Biochemist: What surface does this nanobody cover? Its target is a Heparinase II/III-like C-terminal domain-containing protein from Caulobacteraceae, possibly just one domain of it.

Target: MAIRFHLAPNVRATIARDQRSVLIQGPTTPAWWLRNDAAEVAIEHSVHYEDGLPRQTSQVVLRARAPAGAGARIRWKLAQVPPQA

Starting nanobody: QVQLQESGGGLVQAGGSLRLSCAASGSISRILEIGWYRQAPGKEREFVAGILLRIITVYADSVKGRFTISRDNDTVYLQMNSLKPEDTAVYYCAAAVKNLYDYGLESLYWGQGTQVTVSS

Folding the sequences together gives this model.
């Protein structure tokens, strides 16, 4: 079981040292943490379609430990990184 | 407050397509994410697809490659292609808004749901 977060072009994702939280940053937006309880977190290749044209980008992949069955799930939330002084 | 209104559900043959709409109104500038969940009889509600921060699209594995989420102004669409009987469920639009409490906690807002039935 996996959840795939397809990033728009120029959006960066960085896995934190805890190998779980993911920092997501756009070029003009505040940074956000993708907090989650996934068993595995990875950054993989992706394609984003804009105006009918494909753009190369990345995706964040959250994987569950158990195979798909009734009750398997991954929880996640967004938390804004506090602005710096 | 956010108000969500779904439309576009119905009965369709397997292999067919439907396009769901979710019209959002109210304090929509606070929406962190908006998307779709579904619930089949006797099962737990499960995530289907979402748009986060206007810059991230998310899909459950079971719908990847068949469903496409998009947004046009205050309306979010779910294009559902190659529908299967196992896609039969009530589809809910849901939105999470920015929370002013610690850790950025938020409440989900839910629409009323729209039935999708896929016959073989």
């Amino acid at each position: 079981m996996a959840i795939r977060f397809h990033l728009a072009p120029n959006v960066r994702a960085t896995i934190a040292r805890d190998q779980r939280s993911v920092l997501i940053q756009g070029p003009t937006t505040p940074a956000w943490w993708l907090r989650n309880d996934a068993a595995e977190v990875a950054i993989e290749h992706s394609v984003h379609y804009e105006d009918g044209l494909p753009r190369q980008t990345s995706q964040v992949v959250l994987r569950a430990r158990a195979p798909a069955g009734a009750g398997a799930r991954i929880r996640w939330k967004l938390a804004q990184v506090p602005p710096q002084a | 407050q956010v108000q969500l209104q779904e439309s576009g559900g119905g009965l369709v043959q397997a292999g067919g397509s439907l396009r769901l709409s979710c019209a959002a109104s109210g304090s929509i500038s606070r929406i962190l994410e908006i998307g779709w969940y579904r619930q089949a009889p006797g099962k737990e509600r499960e995530f289907v697809a979402g748009i986060l921060l206007r810059i991230i699209t998310v899909y459950a594995d079971s719908v990847k490659g068949r469903f496409t989420i998009s947004r046009d102004n205050d309306t979010v669409y779910l294009q559902m292609n190659s529908l299967k009987p196992e896609d039969t469920a009530v589809y809910y639009c849901a939105a999470a808004v920015k929370n002013l409490y610690d850790y950025g906690l938020e409440s989900l807002y839910w629409g009323q749901g729209t039935q999708v039935t896929v016959s073989s």

Structural biologist: It covers a largely hydrophobic patch of strands, including the target's Phe5, Trp32, Trp76 and Leu78. CDR2 makes most of the contacts, including backbone hydrogen bonds to the target's His6 and Ala8. Numbering is sequential along each chain, not by an antibody scheme. All structures and binding effects here are computed, and no binder has been made or measured.

Biochemist: In CDR2, Ile55 touches the target's Val11 and forms the backbone bond to Ala8. What does Ile55Leu do?

Structural biologist: It is predicted to impair binding, so the starting sequence remains the working design. No reliable pose emerges. Isoleucine's branch next to the backbone may help shape this loop, but that is a guess.

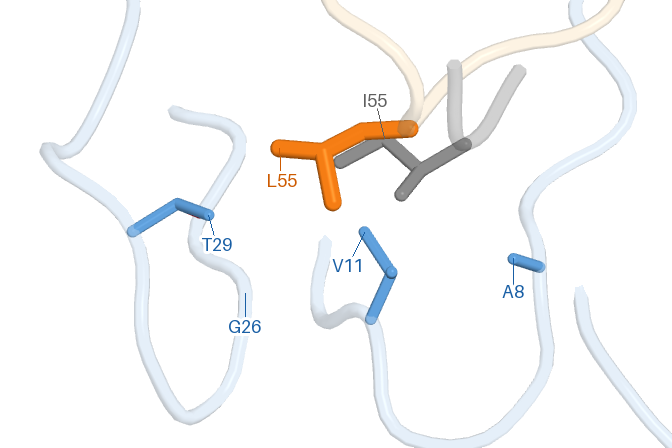
Ile55Leu near target Ala8 and Val11, with the old side chain gray, the new one orange and target residues blue. Dashes in these pictures mark polar contacts in a single prediction; some don't hold up in repeat predictions, and the text doesn't count them.

Biochemist: What about Glu33Phe+Glu106Thr? Glu33 in CDR1 rests against the target's Trp76, while Glu106 in CDR3 has no stable contact.

Structural biologist: Predicted binding is essentially unchanged, and the pair is dropped. Neither new side chain settles against the target.

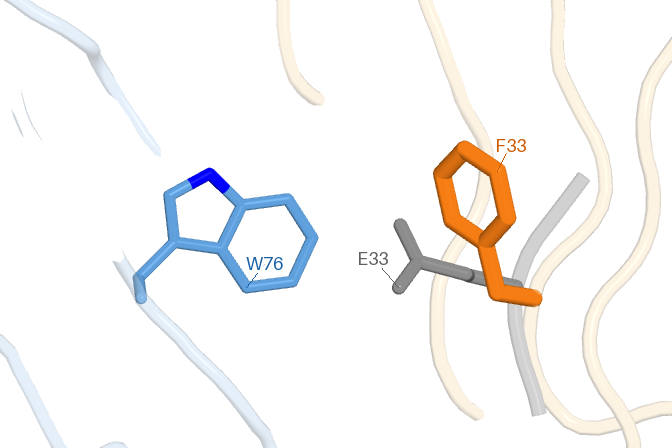
Glu33Phe with target Trp76.

Biochemist: And Glu33Phe+Val58Ala? Val58, in CDR2, lies against the target's Phe5.

Structural biologist: This variant is predicted to improve binding greatly and becomes the working design. Phe33 meets Trp76, and Ala58 still touches Phe5. The framework also engages: Phe47 contacts the target's Ile3, Lys64 its Arg4, and Asp61 makes a backbone-to-backbone bond with its Ala2. A smaller residue 58 may let that strand approach while the aromatic rings pack, though neither mutation is isolated.

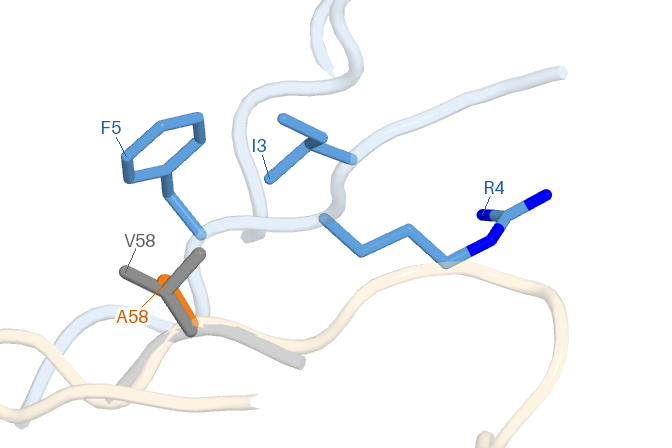
Val58Ala beside target Ile3, Arg4 and Phe5.

Biochemist: Ile56 in CDR2 nestles among the target's Phe5, Leu7 and Ile24, and Tyr103 in CDR3 leans on its Trp76 and Lys77. How does Ile56Thr+Tyr103Ala fare?

Structural biologist: It is computed to be unfavorable and is discarded. Thr56 hydrogen-bonds to the target's His6 backbone but gives up the hydrophobic packing, and Ala103 only grazes Trp76. The binder's Leu52 also loses Phe5 and Trp76. A polar residue probably suits that oily pocket poorly, but either mutation could contribute.

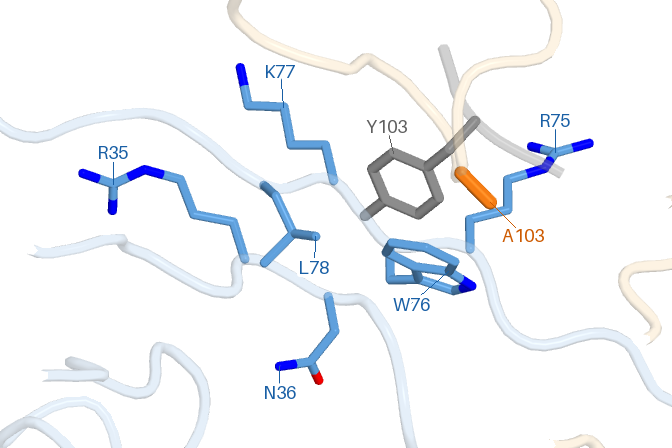
Tyr103Ala near target Trp76, Lys77 and Leu78.

Biochemist: Tyr101, also in CDR3, just brushes the target's Lys77. What happens with Tyr101Asp+Tyr103Ser?

Structural biologist: The computed effect is neutral, so the working design stays. Ser103 contacts Lys77, and Asp101 remains at its fringe without forming a salt bridge.

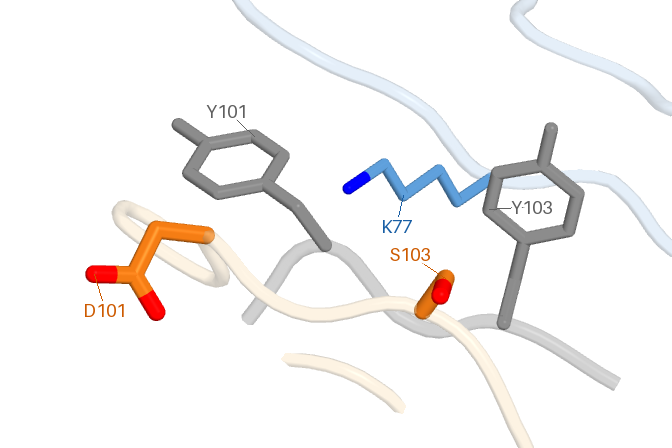
Tyr101Asp+Tyr103Ser near target Lys77, with the old binder overlaid on the new pose.

Biochemist: And Tyr103Leu alone, replacing the ring that lies on the target's Trp76 and Lys77?

Structural biologist: That is predicted to make little difference and isn't kept. Leu103 scarcely reaches Lys77, while the binder's Phe47 picks up Trp76. The tyrosine seems dispensable, which makes Thr56 the likelier cause of the earlier setback.

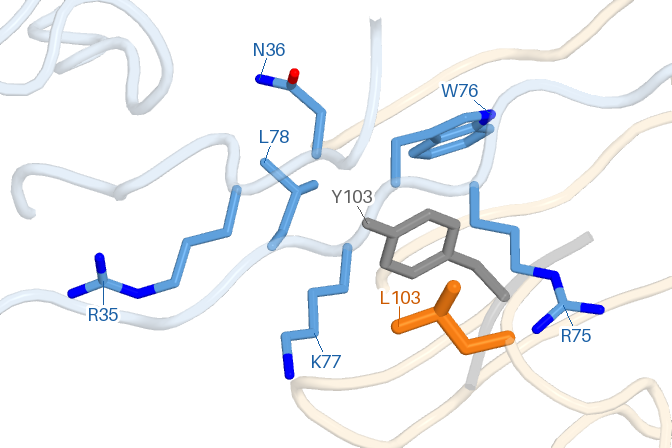
Tyr103Leu near target Trp76, Lys77 and Leu78.

Biochemist: What about Tyr101Gly+Tyr103Lys, at those same two positions beside the target's Lys77?

Structural biologist: Predicted binding holds steady, and the tyrosines stay. Both replacements only skim the target, so this part of CDR3 appears to tolerate very different chemistry.

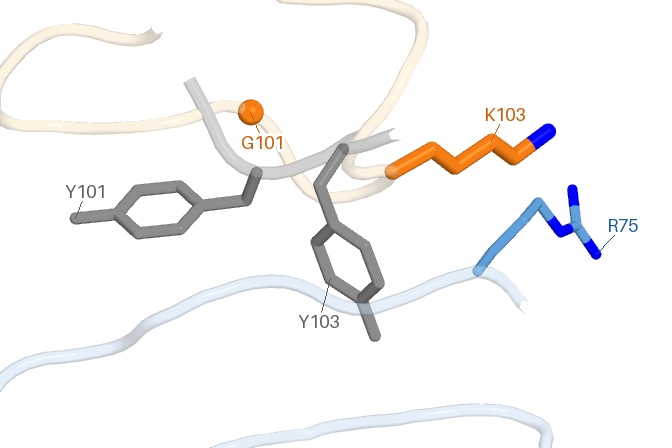
Tyr101Gly+Tyr103Lys near target Arg75, with the old binder overlaid on the new pose.

Biochemist: Ala96 in CDR3 makes no lasting contact. What does Ala96Gln do?

Structural biologist: It is predicted to improve binding and joins the working design. Gln96 lies against the target's Leu78 and hydrogen-bonds to its backbone. The binder's Phe47 gains Trp76, although Tyr59 loses its packing against His6. Glutamine probably supplies the reach and polar tip that alanine lacks.

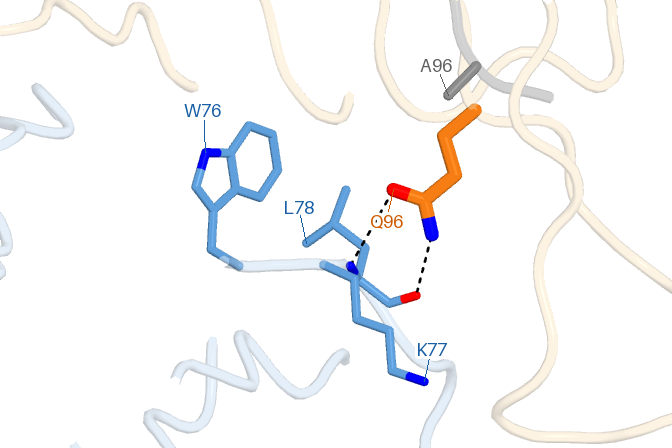
Ala96Gln beside target Trp76, Lys77 and Leu78.

Biochemist: Lys98 in CDR3 now hydrogen-bonds to the target's Gln80, and Glu106 grazes its Trp32 and residues 78 to 80. What about Lys98Leu+Glu106Thr?

Structural biologist: The pair is computed to be neutral and is set aside. Leu98 only brushes Trp32 and Gln80, and Thr106 has no stable contact. The lost hydrogen bond apparently matters little.

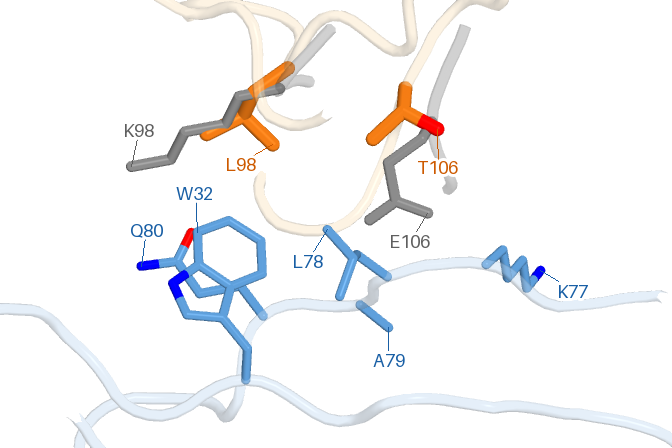
Lys98Leu+Glu106Thr near target Trp32, Leu78 and Gln80.

Biochemist: And Glu106Thr by itself, at that same loose contact?

Structural biologist: No appreciable change in binding is predicted, so Glu106 stays. The threonine makes only glancing contact with the target's Leu78.

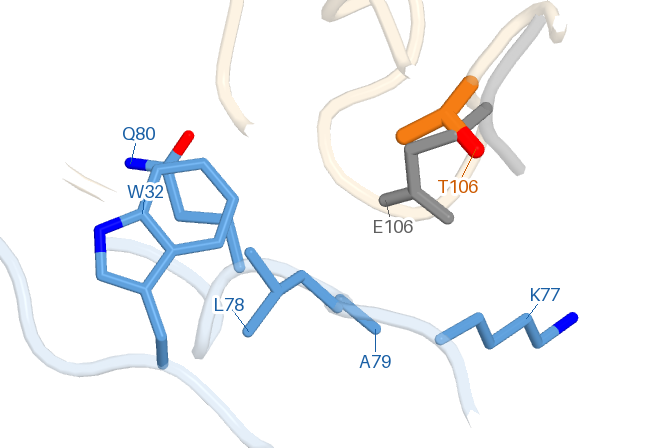
Glu106Thr near target Trp32 and Lys77 through Gln80.

Biochemist: Ala58Val+Gln96Ala restores two starting residues, replacing the alanine on the target's Phe5 and the glutamine bonded to its Leu78. What follows?

Structural biologist: The reversal is predicted to impair binding and is rejected. Val58 still meets Phe5, but Ala96 loses contact and the pose shifts. The binder's Leu100 takes over at Leu78, while its Leu32 leaves Trp32, Phe33 leaves Trp76, and Glu44 loses a salt bridge to Arg73. This fits a useful role for Gln96 without isolating position 58.

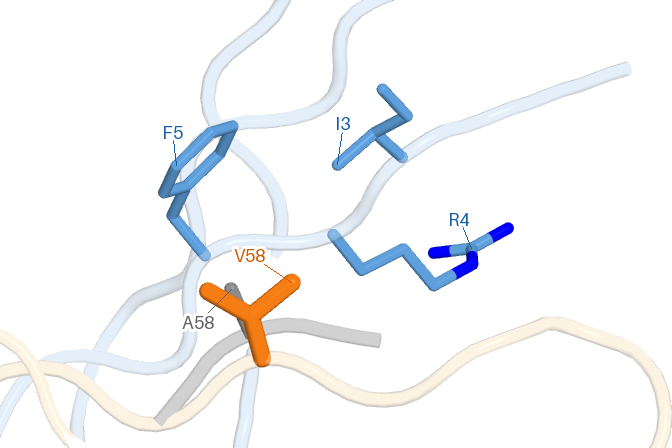
Ala58Val beside target Ile3, Arg4 and Phe5.

Biochemist: The binder's Leu32, in CDR1, sits against the target's Trp32 and Leu78, which Glu106 also grazes. How about Leu32Val+Glu106Thr?

Structural biologist: This combination is computed to be favorable and becomes the working design. Val32 keeps both contacts, and Thr106 hydrogen-bonds to the Leu78 backbone. The target's Gln80 gains packing from Tyr103 and loses its bond with Lys98. Since Glu106Thr alone was neutral, valine appears to matter, alone or in partnership. Its smaller size may let CDR3 settle closer.

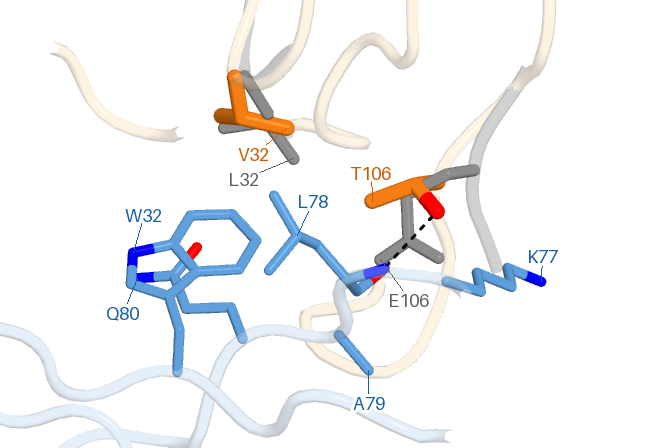
Leu32Val+Glu106Thr beside target Trp32, Leu78 and Gln80.

Biochemist: What does Ile56Tyr do in the pocket formed by the target's Phe5, Leu7 and Ile24?

Structural biologist: It is predicted to impair binding severely, so isoleucine stays. Tyr56 touches Leu7, Ala8, Val11 and Ile24 but loses Phe5. The neighboring Ile55 loses both its backbone bond to Ala8 and its contact with Val11. The ring is probably too bulky and pushes the loop out of place.

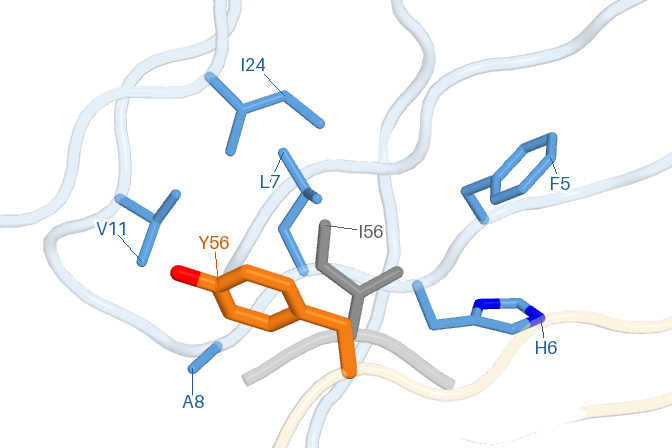
Ile56Tyr among target Phe5, Leu7, Ala8, Val11 and Ile24.

Biochemist: Lys98 now rests on the target's Trp32. And Lys98Leu alone?

Structural biologist: Binding is predicted to stay about level, and lysine is retained. Leu98 contacts Trp32 and Gln80, and new hydrogen bonds link the binder's Lys64 to His6 and Gly104 to Gln80. Those added contacts leave the neutral result unexplained.

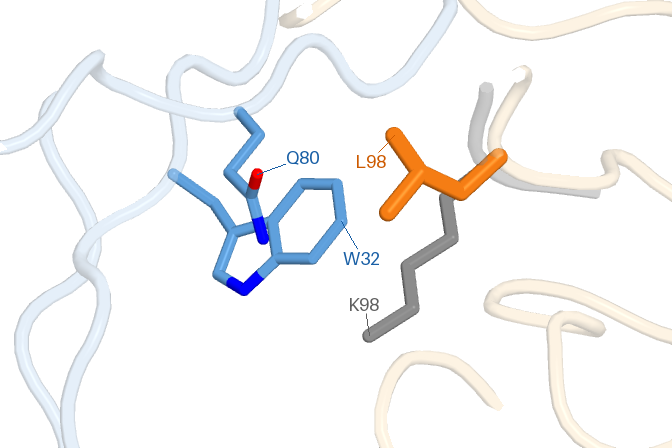
Lys98Leu beside target Trp32 and Gln80.

Biochemist: Neither Ile34 in CDR1 nor Leu108 in CDR3 has a firm target contact. What about Ile34Leu+Leu108Glu?

Structural biologist: The variant is computed to be neutral and isn't carried forward. Both residues remain off the interface, although Gln96 gains contact with the target's Trp76 and Thr106 a hydrogen bond with its Lys77.

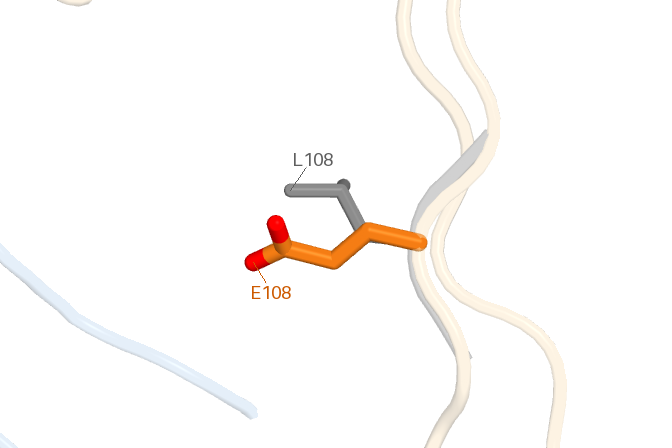
Leu108Glu, with no target residue close enough to draw.

Biochemist: Gln96 lies along the target's Lys77 and bonds to the Leu78 backbone. How does Gln96Tyr compare?

Structural biologist: It is computed to be unfavorable, so glutamine remains. Tyr96 contacts Trp76 and Lys77, but its hydrogen bond goes to the Trp76 backbone instead, and the binder's Glu44 loses its packing against Arg73. Alanine seems too short here, and tyrosine perhaps too large and rigid to bond with Leu78.

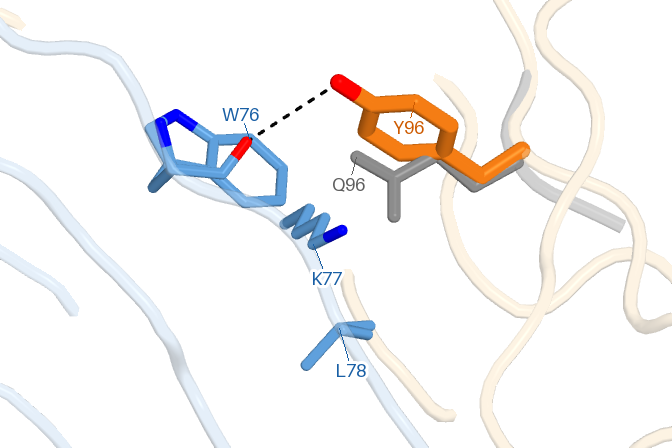
Gln96Tyr beside target Trp76, Lys77 and Leu78.

Biochemist: What about Tyr101Asp+Ser107Glu, at two CDR3 positions now without stable contacts?

Structural biologist: Predicted binding is much the same, and the working design stands. Neither acid finds a partner on the target.

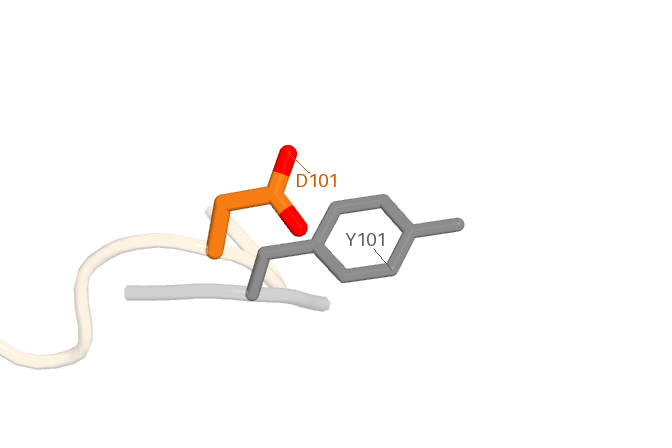
Tyr101Asp, with no target residue close enough to draw.

Biochemist: Which design comes out best overall?

Structural biologist: The one carrying Leu32Val+Glu33Phe+Val58Ala+Ala96Gln+Glu106Thr. It is predicted to bind far better than the starting nanobody, with a confidently modelled interface.

Final nanobody: QVQLQESGGGLVQAGGSLRLSCAASGSISRIVFIGWYRQAPGKEREFVAGILLRIITAYADSVKGRFTISRDNDTVYLQMNSLKPEDTAVYYCAAQVKNLYDYGLTSLYWGQGTQVTVSS

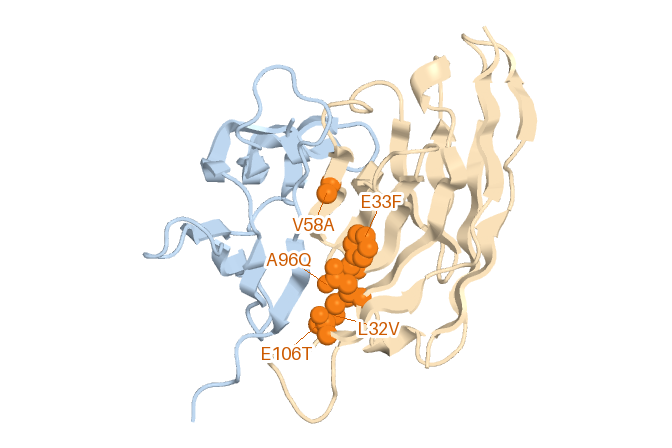
The whole final complex, with the target pale blue, the binder pale orange and side chains that differ from the start as orange spheres.

Biochemist: So what does this target want from a binder?

Structural biologist: The predictions favor backbone pairing from the binder's Ile55, Thr57, Tyr59 and Asp61 to the target's Ala8, His6, Arg4 and Ala2, with isoleucine at 56 filling the hydrophobic pocket. The binder's Phe33, Phe47, Leu52, Leu53 and compact Val32 cover the target's Trp32, Trp76 and Leu78, and small Ala58 sits on its Phe5, though the mutations at 32, 33 and 58 helped only as parts of pairs. Gln96 and Thr106 offer polar groups to the target's Leu78 backbone, while Glu44 and Asp61 form salt bridges with its Arg73 and Arg4.

Binder positions 98, 101 and 103 look tolerant. The predictions argue against leucine at 55, tyrosine and probably threonine at 56, and alanine or tyrosine at 96.